The target was the ribosomal silencing factor RsfS from Planctomycetaceae.

Target sequence: MTNATQTRVSKTDGQVTAIRSEAVVQRALENACRIANVCDEYRGLDTVVLDLTQVTPLFDYFVVTTGKSRRQLHAIADHSDDAMRDVGSQRRSTSGYETEWVCQDYGDVVLHVFSPDARNLYDLENLWADAPRVDWQAAVNNA

Starting nanobody, numbered sequentially along the chain: QVQLVESGGGLVQPGRSLRLSCAASGYTISDAILAWYRQAPGKQRELVASIFSRGLTLYADSVKGRFTISRDNGKNTVYLQMNSLKPEDTAVYYCNVPPENYWGQGTQVTVSS

In silico complex, binder last:
């Protein structure tokens, strides 16, 4: 019997932790979809929104996309930051801006912009196989 | 000036355990994303485990339930506890700060009956 407790979501009765209200999670979802829409606008490939709200209390959503050039990686990252700043969400950190994996952490949402090679190397789908995907295109179209 | 030094590898029989360590110098890991990768002969390097600054741990399916990544910020060190080792875990294991692209030299793990 394998015990993988380090990867298990902390769970206390089917509720998100006391620090994450429904309103906070809903705002995080809106922000994730906002970033995904920017990714699409700047022609990011294979954009997915991963729902981590049932996986961990530490993050609500990851947005993952692929750019084919450094210029495209930067455009996606920079315009996502602009969109988040416009709604009052401050970037907590940016890592890897000059690499093949740009990671922008907004607390509730984290944007991951990869080159194709980096995306294959990091294999995010394998790491988050159990995280539900958000139909972010439906959410953006209904806004 | 940034160094990541892996240790703890070796030759072990299937079913046994090893604990890998990666000591960082010239870089403070407390807020970093940290990862362990491995590369088997003739294969591409693959992600094994990652830990984010706020403690989220993520694992490749092939090691989930057997491996544990952890961090000791006071010692500026990241660990990989590897239990129930299998021959397919044989590889050179690297620690890495992926967004910053810092890599260690690697440590060999060989699991052989």
């Amino acid at each position: 019997m394998t015990n993988a407790t380090q990867t298990r979501v902390s769970k206390t009765d089917g509720q998100v932790t006391a620090i994450r209200s429904e309103a906070v999670v809903q705002r995080a979802l809106e922000n994730a979809c906002r970033i995904a829409n920017v990714c699409d606008e700047y022609r990011g490939l294979d954009t997915v929104v991963l729902d981590l709200t049932q996986v961990t209390p530490l993050f609500d959503y990851f947005v993952v996309t692929t750019g084919k050039s450094r210029r495209q990686l930067h455009a996606i990252a920079d315009h996502s930051d602009d969109a988040m700043r416009d709604v009052g969400s401050q970037r907590r950190s940016t890592s890897g801006y000059e690499t093949e994996w740009v990671c922008q952490d907004y607390g509730d949402v984290v944007l991951h912009v990869f080159s194709p090679d980096a995306r294959n190397l990091y294999d995010l789908e394998n790491l988050w196989a159990d995280a539900p995907r958000v139909d972010w295109q439906a959410a953006v179209n209904n806004a | 000036q940034v160094q990541l030094v892996e240790s703890g590898g070796g030759l072990v029989q299937p079913g046994r355990s090893l604990r890998l360590s990666c000591a960082a110098s010239g870089y403070t890991i407390s807020d970093a994303i940290l990862a362990w990768y491995r590369q088997a002969p003739g294969k591409q390097r693959e992600l094994v485990a990652s830990i984010f600054s706020r403690g989220l741990t993520l694992y490749a399916d092939s090691v989930k339930g057997r491996f544990t990544i952890s961090r000791d910020n006071g010692k500026n060190t990241v660990y990989l506890q590897m239990n129930s080792l299998k021959p397919e875990d044989t590889a050179v294991y690297y620690c890495n700060v992926p967004p910053e692209n810092y890599w260690g030299q690697g440590t060999q793990v060989t699991v052989s009956s």

Nothing here was measured; every structure and outcome is a computed prediction.

The first step changed R to Y at position 54, in the binder's CDR2 loop, and the variant behaved as a poorer binder in the predictions. Neither version settled into a reliable position on the target, so there were no contacts to explain the drop. The starting design remained the current lead.

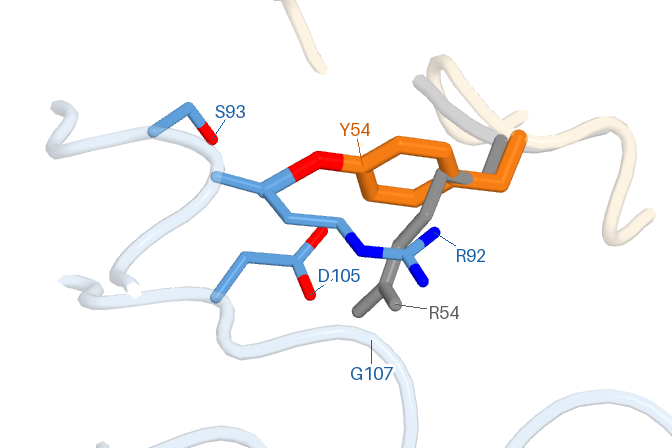
R to Y at position 54, with the old binder laid onto the new pose, the old side chain in gray, the new one in orange, and target R92, S93, D105 and G107 in blue. Dashes in these pictures mark polar contacts in a single prediction; only those that persist from model to model count as bonds in the text.

The next step paired two CDR2 mutations, F to W at position 52 and Y to W at position 59. As a result, predicted affinity rose sharply, and this became the current lead. A credible pose emerged, with the binder's W52 nestled against target F59, F62, H112 and L124, while its W59 made no lasting contact. A larger ring plausibly suited that aromatic, greasy patch, though neither mutation was tested alone.

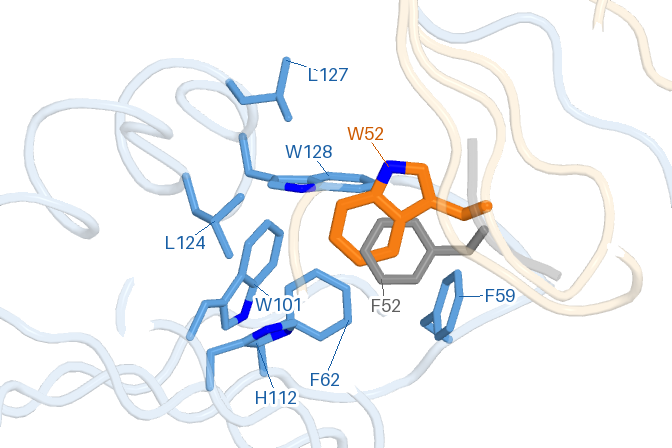
F to W at position 52, shown with target F59, F62, H112 and L124.

With S to M at position 53, also in CDR2, modelled engagement with the target intensified greatly. Serine had only grazed target F59 and D105, whereas methionine lay against both and reached V110, probably filling space the short side chain had left open. Nearby, the binder's W52 traded target F59 for W101, and its R54 let go of target G107. The methionine was carried forward.

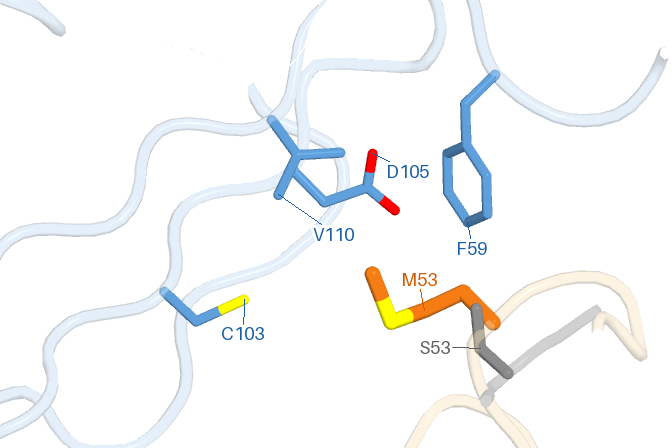
S to M at position 53, beside target F59, C103, D105 and V110.

Carrying L to D at position 58 in CDR2, the binder was predicted to attach less firmly, so the leucine stayed. It had rested on target W128, while aspartate merely brushed target L127. The pose moved, and the binder's W59 lost the contacts it had by then made with target S10 and K11. A charged carboxylate was probably a poor substitute for hydrocarbon beside that tryptophan.

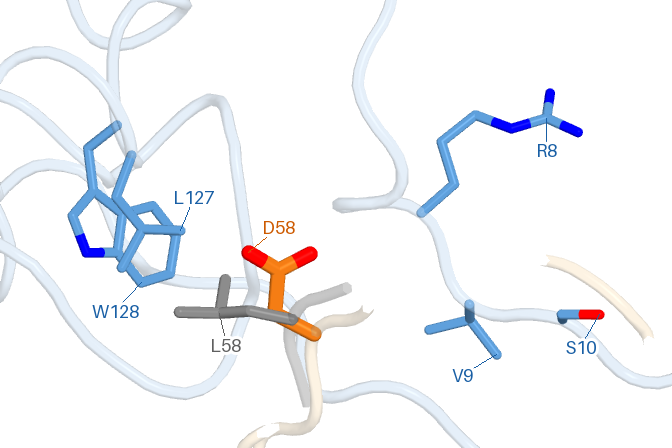
L to D at binder position 58, with target R8, V9, S10, L127 and W128.

What I to L at position 33 in CDR1 and R to L at position 54 in CDR2 did together was weaken predicted binding severely. In the current lead, I33 leaned on target W101, while R54 formed a salt bridge with target D105, hydrogen-bonded to the backbone of target L58 and lay along target L58 and F59. The variant had no dependable pose and was dropped. Losing the arginine's polar bonds was a plausible cause, but this step could not separate the mutations.

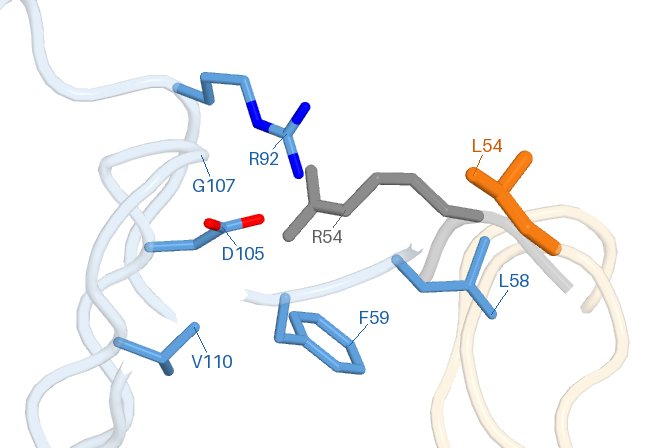
R to L at position 54, among target L58, F59, R92 and D105.

The variant with T to R at position 57 in CDR2 behaved, in the predictions, much like the current lead, which stayed in place. Threonine had skimmed target S10, K11 and T12, and arginine likewise only skimmed S10 and T12. The added length and charge apparently found no useful partner.

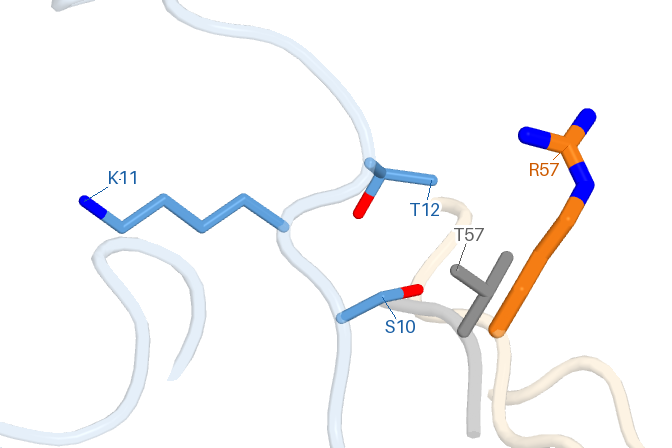
T to R at position 57, near target S10, K11 and T12.

As a result of L to F at position 58 in CDR2 and P to L at position 99 in CDR3, computed affinity decreased, and neither was kept. Phenylalanine held on to target W128 and added L127. Leucine kept the proline's contacts with target S95 and W101 and added C103, but lost the backbone hydrogen bond to target T99. The binder's M53 also came away from target D105 and V110, and its L56 from target F59. The local gains seemed not to repay these losses, though the blame could not be assigned to either mutation.

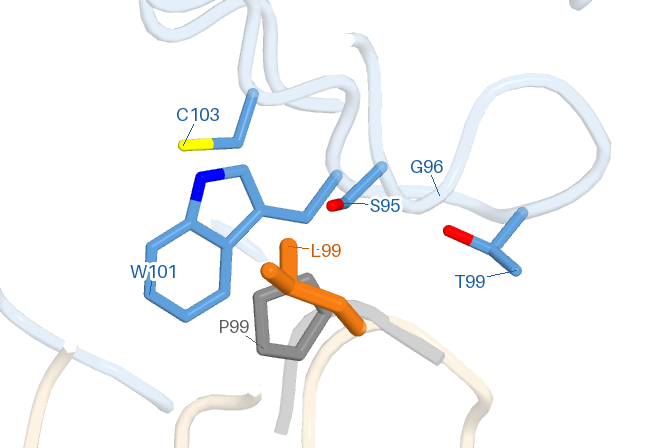
P to L at position 99, with target S95, T99, W101 and C103.

After L to G at position 58, the binder's modelled engagement faded, and the current lead stood. With no side chain, glycine gave up the contact with target W128. As with aspartate, the binder shifted and its W59 parted from target S10 and K11, suggesting that the leucine helped hold this edge of the interface in place.

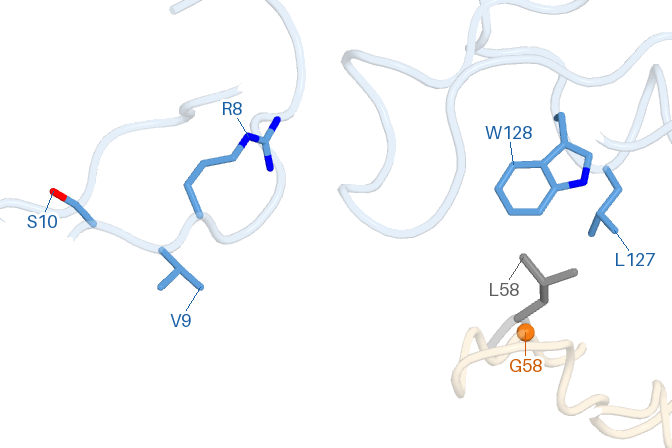
L to G at binder position 58, alongside target R8, V9, S10, L127 and W128.

Carrying M to I at position 53, the binder was expected to attach far less firmly, so methionine remained. Isoleucine still met target F59 and V110 but no longer D105. The pose changed, costing the binder's R54 its close fit against target L58 and its E100 the contact with target S95, although R54 gained a hydrogen bond to the backbone of target G107. Being hydrophobic was evidently not enough: the site seemed to prefer a long, flexible chain to one branched near the backbone.

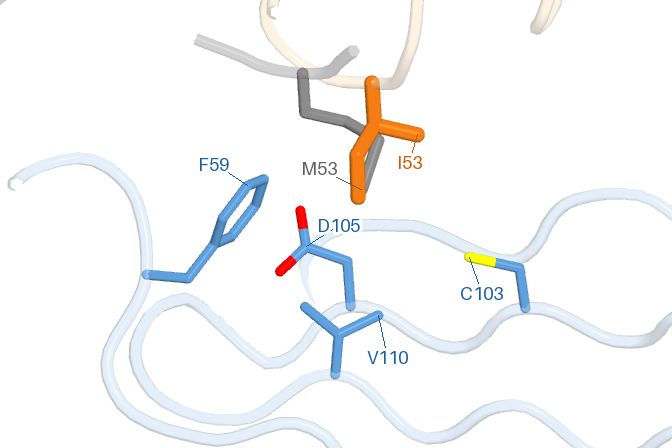
M to I at position 53, beside target F59, C103, D105 and V110.

What L to Q at position 56 in CDR2 did to predicted binding was strengthen it, and this variant became the current lead. Leucine had touched target L58, F59 and W128. Glutamine kept the contacts with F59 and W128 and added a hydrogen bond to target T56. That bond probably outweighed both the lost touch on target L58 and the parting of the binder's W59 from target K11.

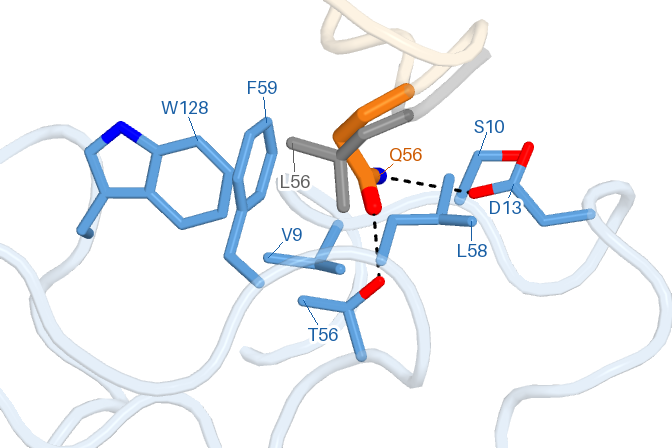
L to Q at binder position 56, with target T56, L58, F59 and W128.

The variant with P to R at position 99 behaved as a badly compromised binder in the predictions and was set aside. Arginine preserved the contacts with target S95, W101 and C103 and even hydrogen-bonded to S95, but the backbone bond to target T99 vanished. So did the bond from the binder's E100 to the backbone of target G96, along with its M53's contacts with target D105 and V110. Proline's rigid ring may have been shaping CDR3 for those bonds.

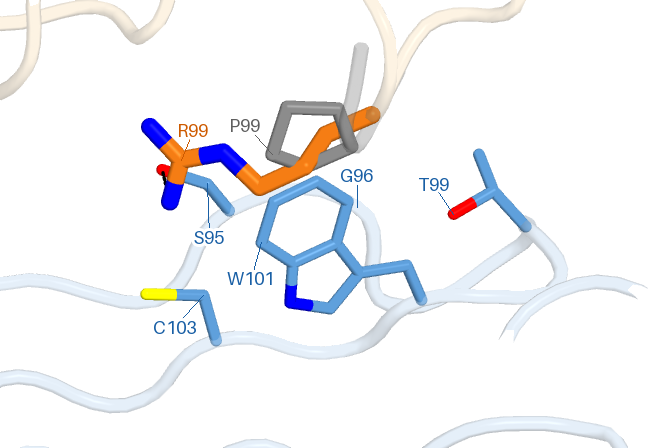
P to R at position 99, among target S95, G96, T99, W101 and C103.

Next came R to L at position 54 on its own, and computed affinity fell steeply as a result. No trustworthy pose remained, and the current lead was unchanged. Leucine could supply neither the salt bridge to target D105 nor the hydrogen bond to the backbone of target L58. Those interactions were apparently worth more than any repulsion between the arginine and nearby target R92, and the pose was lost even with the binder's I33 intact.

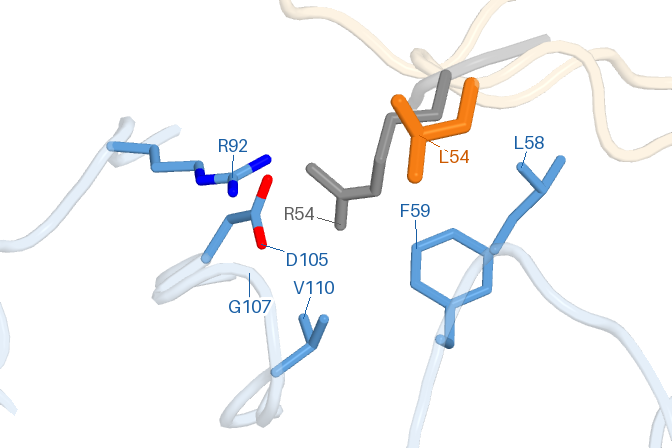
R to L at position 54, with the variant laid onto the earlier design's pose near target L58, F59, R92 and D105.

With P to I at position 98 in CDR3, predicted engagement weakened, and the proline stayed. Isoleucine still sat against target W101 and Y122, but the backbone hydrogen bond to Y122 was gone. The binder also shifted, drawing its M53 off target D105. As at the neighboring proline, backbone shape seemed to matter beyond the nonpolar contact itself.

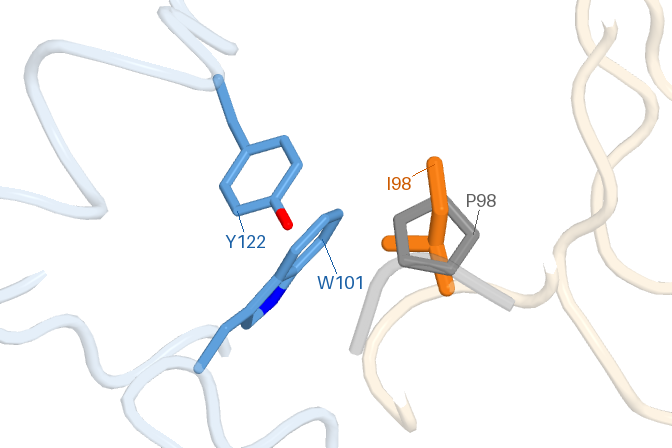
P to I at position 98, next to target W101 and Y122.

Carrying W to Q at position 52, the binder was modelled as attaching much less firmly, and the mutation was discarded. In the current lead, the tryptophan was surrounded by target F59, F62, W101, H112, L124 and W128. Glutamine made only glancing contact with target L124 and L127. The shifted pose brought new contacts, including the binder's Y37 with target Y122, but these apparently could not replace a broad ring in an aromatic pocket.

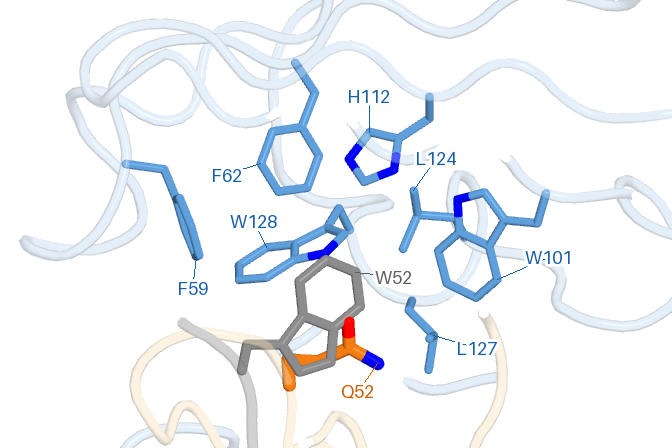
W to Q at position 52, with target F59, F62, W101, H112, L124, L127 and W128.

The effect of P to S at position 98 was to weaken predicted binding, leaving the current lead in place. Serine kept target W101 but lost both the contact and the backbone hydrogen bond with target Y122. The pose moved, and the binder's M53 slipped from target D105 and V110. A small polar residue had now lost the same bond as a branched nonpolar one, which again pointed to proline's geometry.

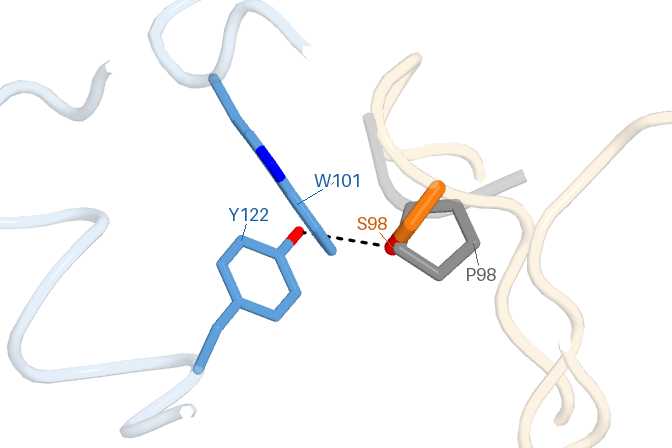
P to S at position 98, next to target W101 and Y122.

The following step revisited L to G at position 58, now in a binder carrying Q56, and the variant behaved as a far poorer binder in the predictions. The leucine had been touching target L127 and W128, and glycine held neither. Farther away, the binder's M53 lost target D105 and its P98 lost the backbone bond to target Y122. These wider losses may explain why the penalty was larger this time. Leucine was retained.

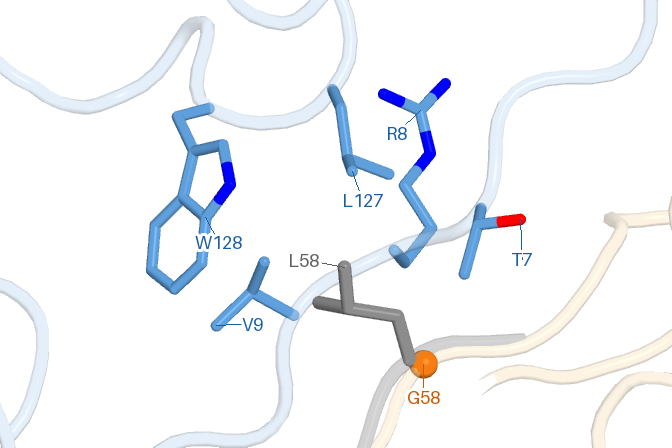
L to G at binder position 58, with target T7, R8, V9, L127 and W128.

As a result of L to V at position 58 in CDR2 and E to I at position 100 in CDR3, predicted affinity decreased, and the pair was dropped. Valine maintained the contacts with target L127 and W128. Glutamate had rested on target S95 and hydrogen-bonded to the backbone of G96, whereas isoleucine only brushed target G96 and T99. The binder's M53 also lost target D105. The contacts cast more suspicion on position 100, but neither mutation was isolated.

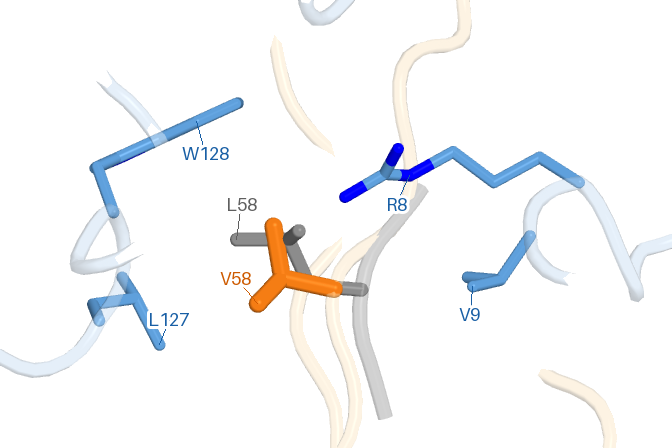
L to V at binder position 58, near target R8, V9, L127 and W128.

With Y to W at position 27 in CDR1, modelled engagement remained about steady, and the current lead was kept. Neither ring made a persistent contact with the target, so the swap probably had little to act on.

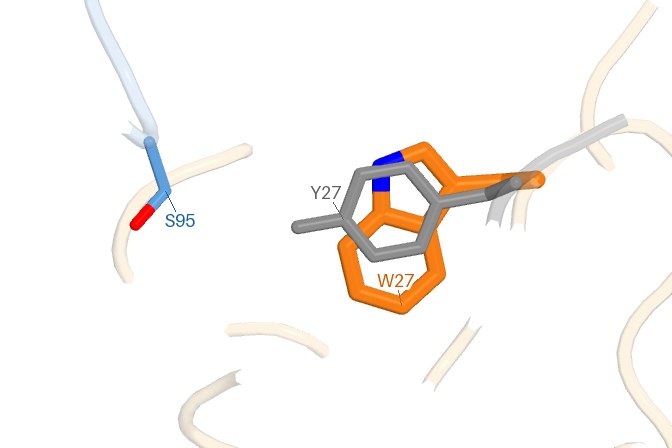
Y to W at position 27, shown with target S95.

The best design overall combined F to W at position 52, S to M at position 53, L to Q at position 56 and Y to W at position 59. It was predicted to bind far better than the starting nanobody, with a confidently modelled interface.

Final sequence: QVQLVESGGGLVQPGRSLRLSCAASGYTISDAILAWYRQAPGKQRELVASIWMRGQTLWADSVKGRFTISRDNGKNTVYLQMNSLKPEDTAVYYCNVPPENYWGQGTQVTVSS

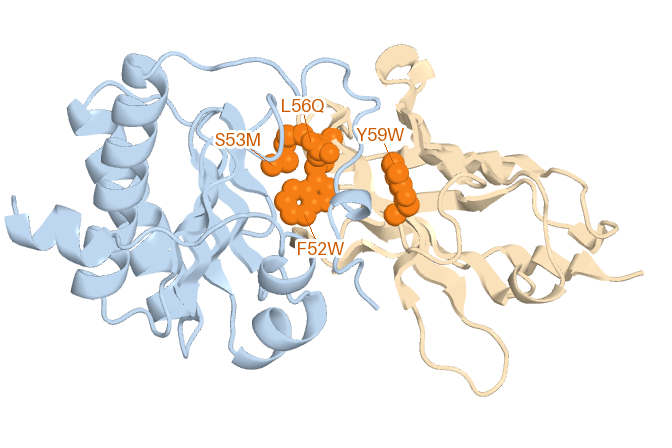
The whole final complex, with the target in pale blue, the binder in pale orange and the side chains that differ from the start as orange spheres.

Against this target, the predictions favored a binder anchored by CDR2. That meant a large aromatic at position 52 for the pocket around target F59, F62 and H112, a long, flexible methionine at 53 reaching target D105 and V110, and an arginine at 54 to pair with target D105 and bond to the backbone of target L58. Position 56 did better with a glutamine able to bond to target T56, and position 58 suited a medium-sized nonpolar leucine against target L127 and W128. The binder's W59 arrived together with W52 and was never shown to help alone.

In CDR3, the predictions favored prolines at 98 and 99, which lay against target W101, as did the binder's I33, and made backbone bonds to target Y122 and T99. Less certainly, they favored a glutamate at 100 bonding to target G96. The mutations tried at binder positions 27 and 57 made little difference. The changes to avoid, by these predictions, were removing the ring at 52, branching at 53, losing the arginine at 54, putting aspartate or glycine at 58, and replacing either proline, even with a residue that added a contact of its own.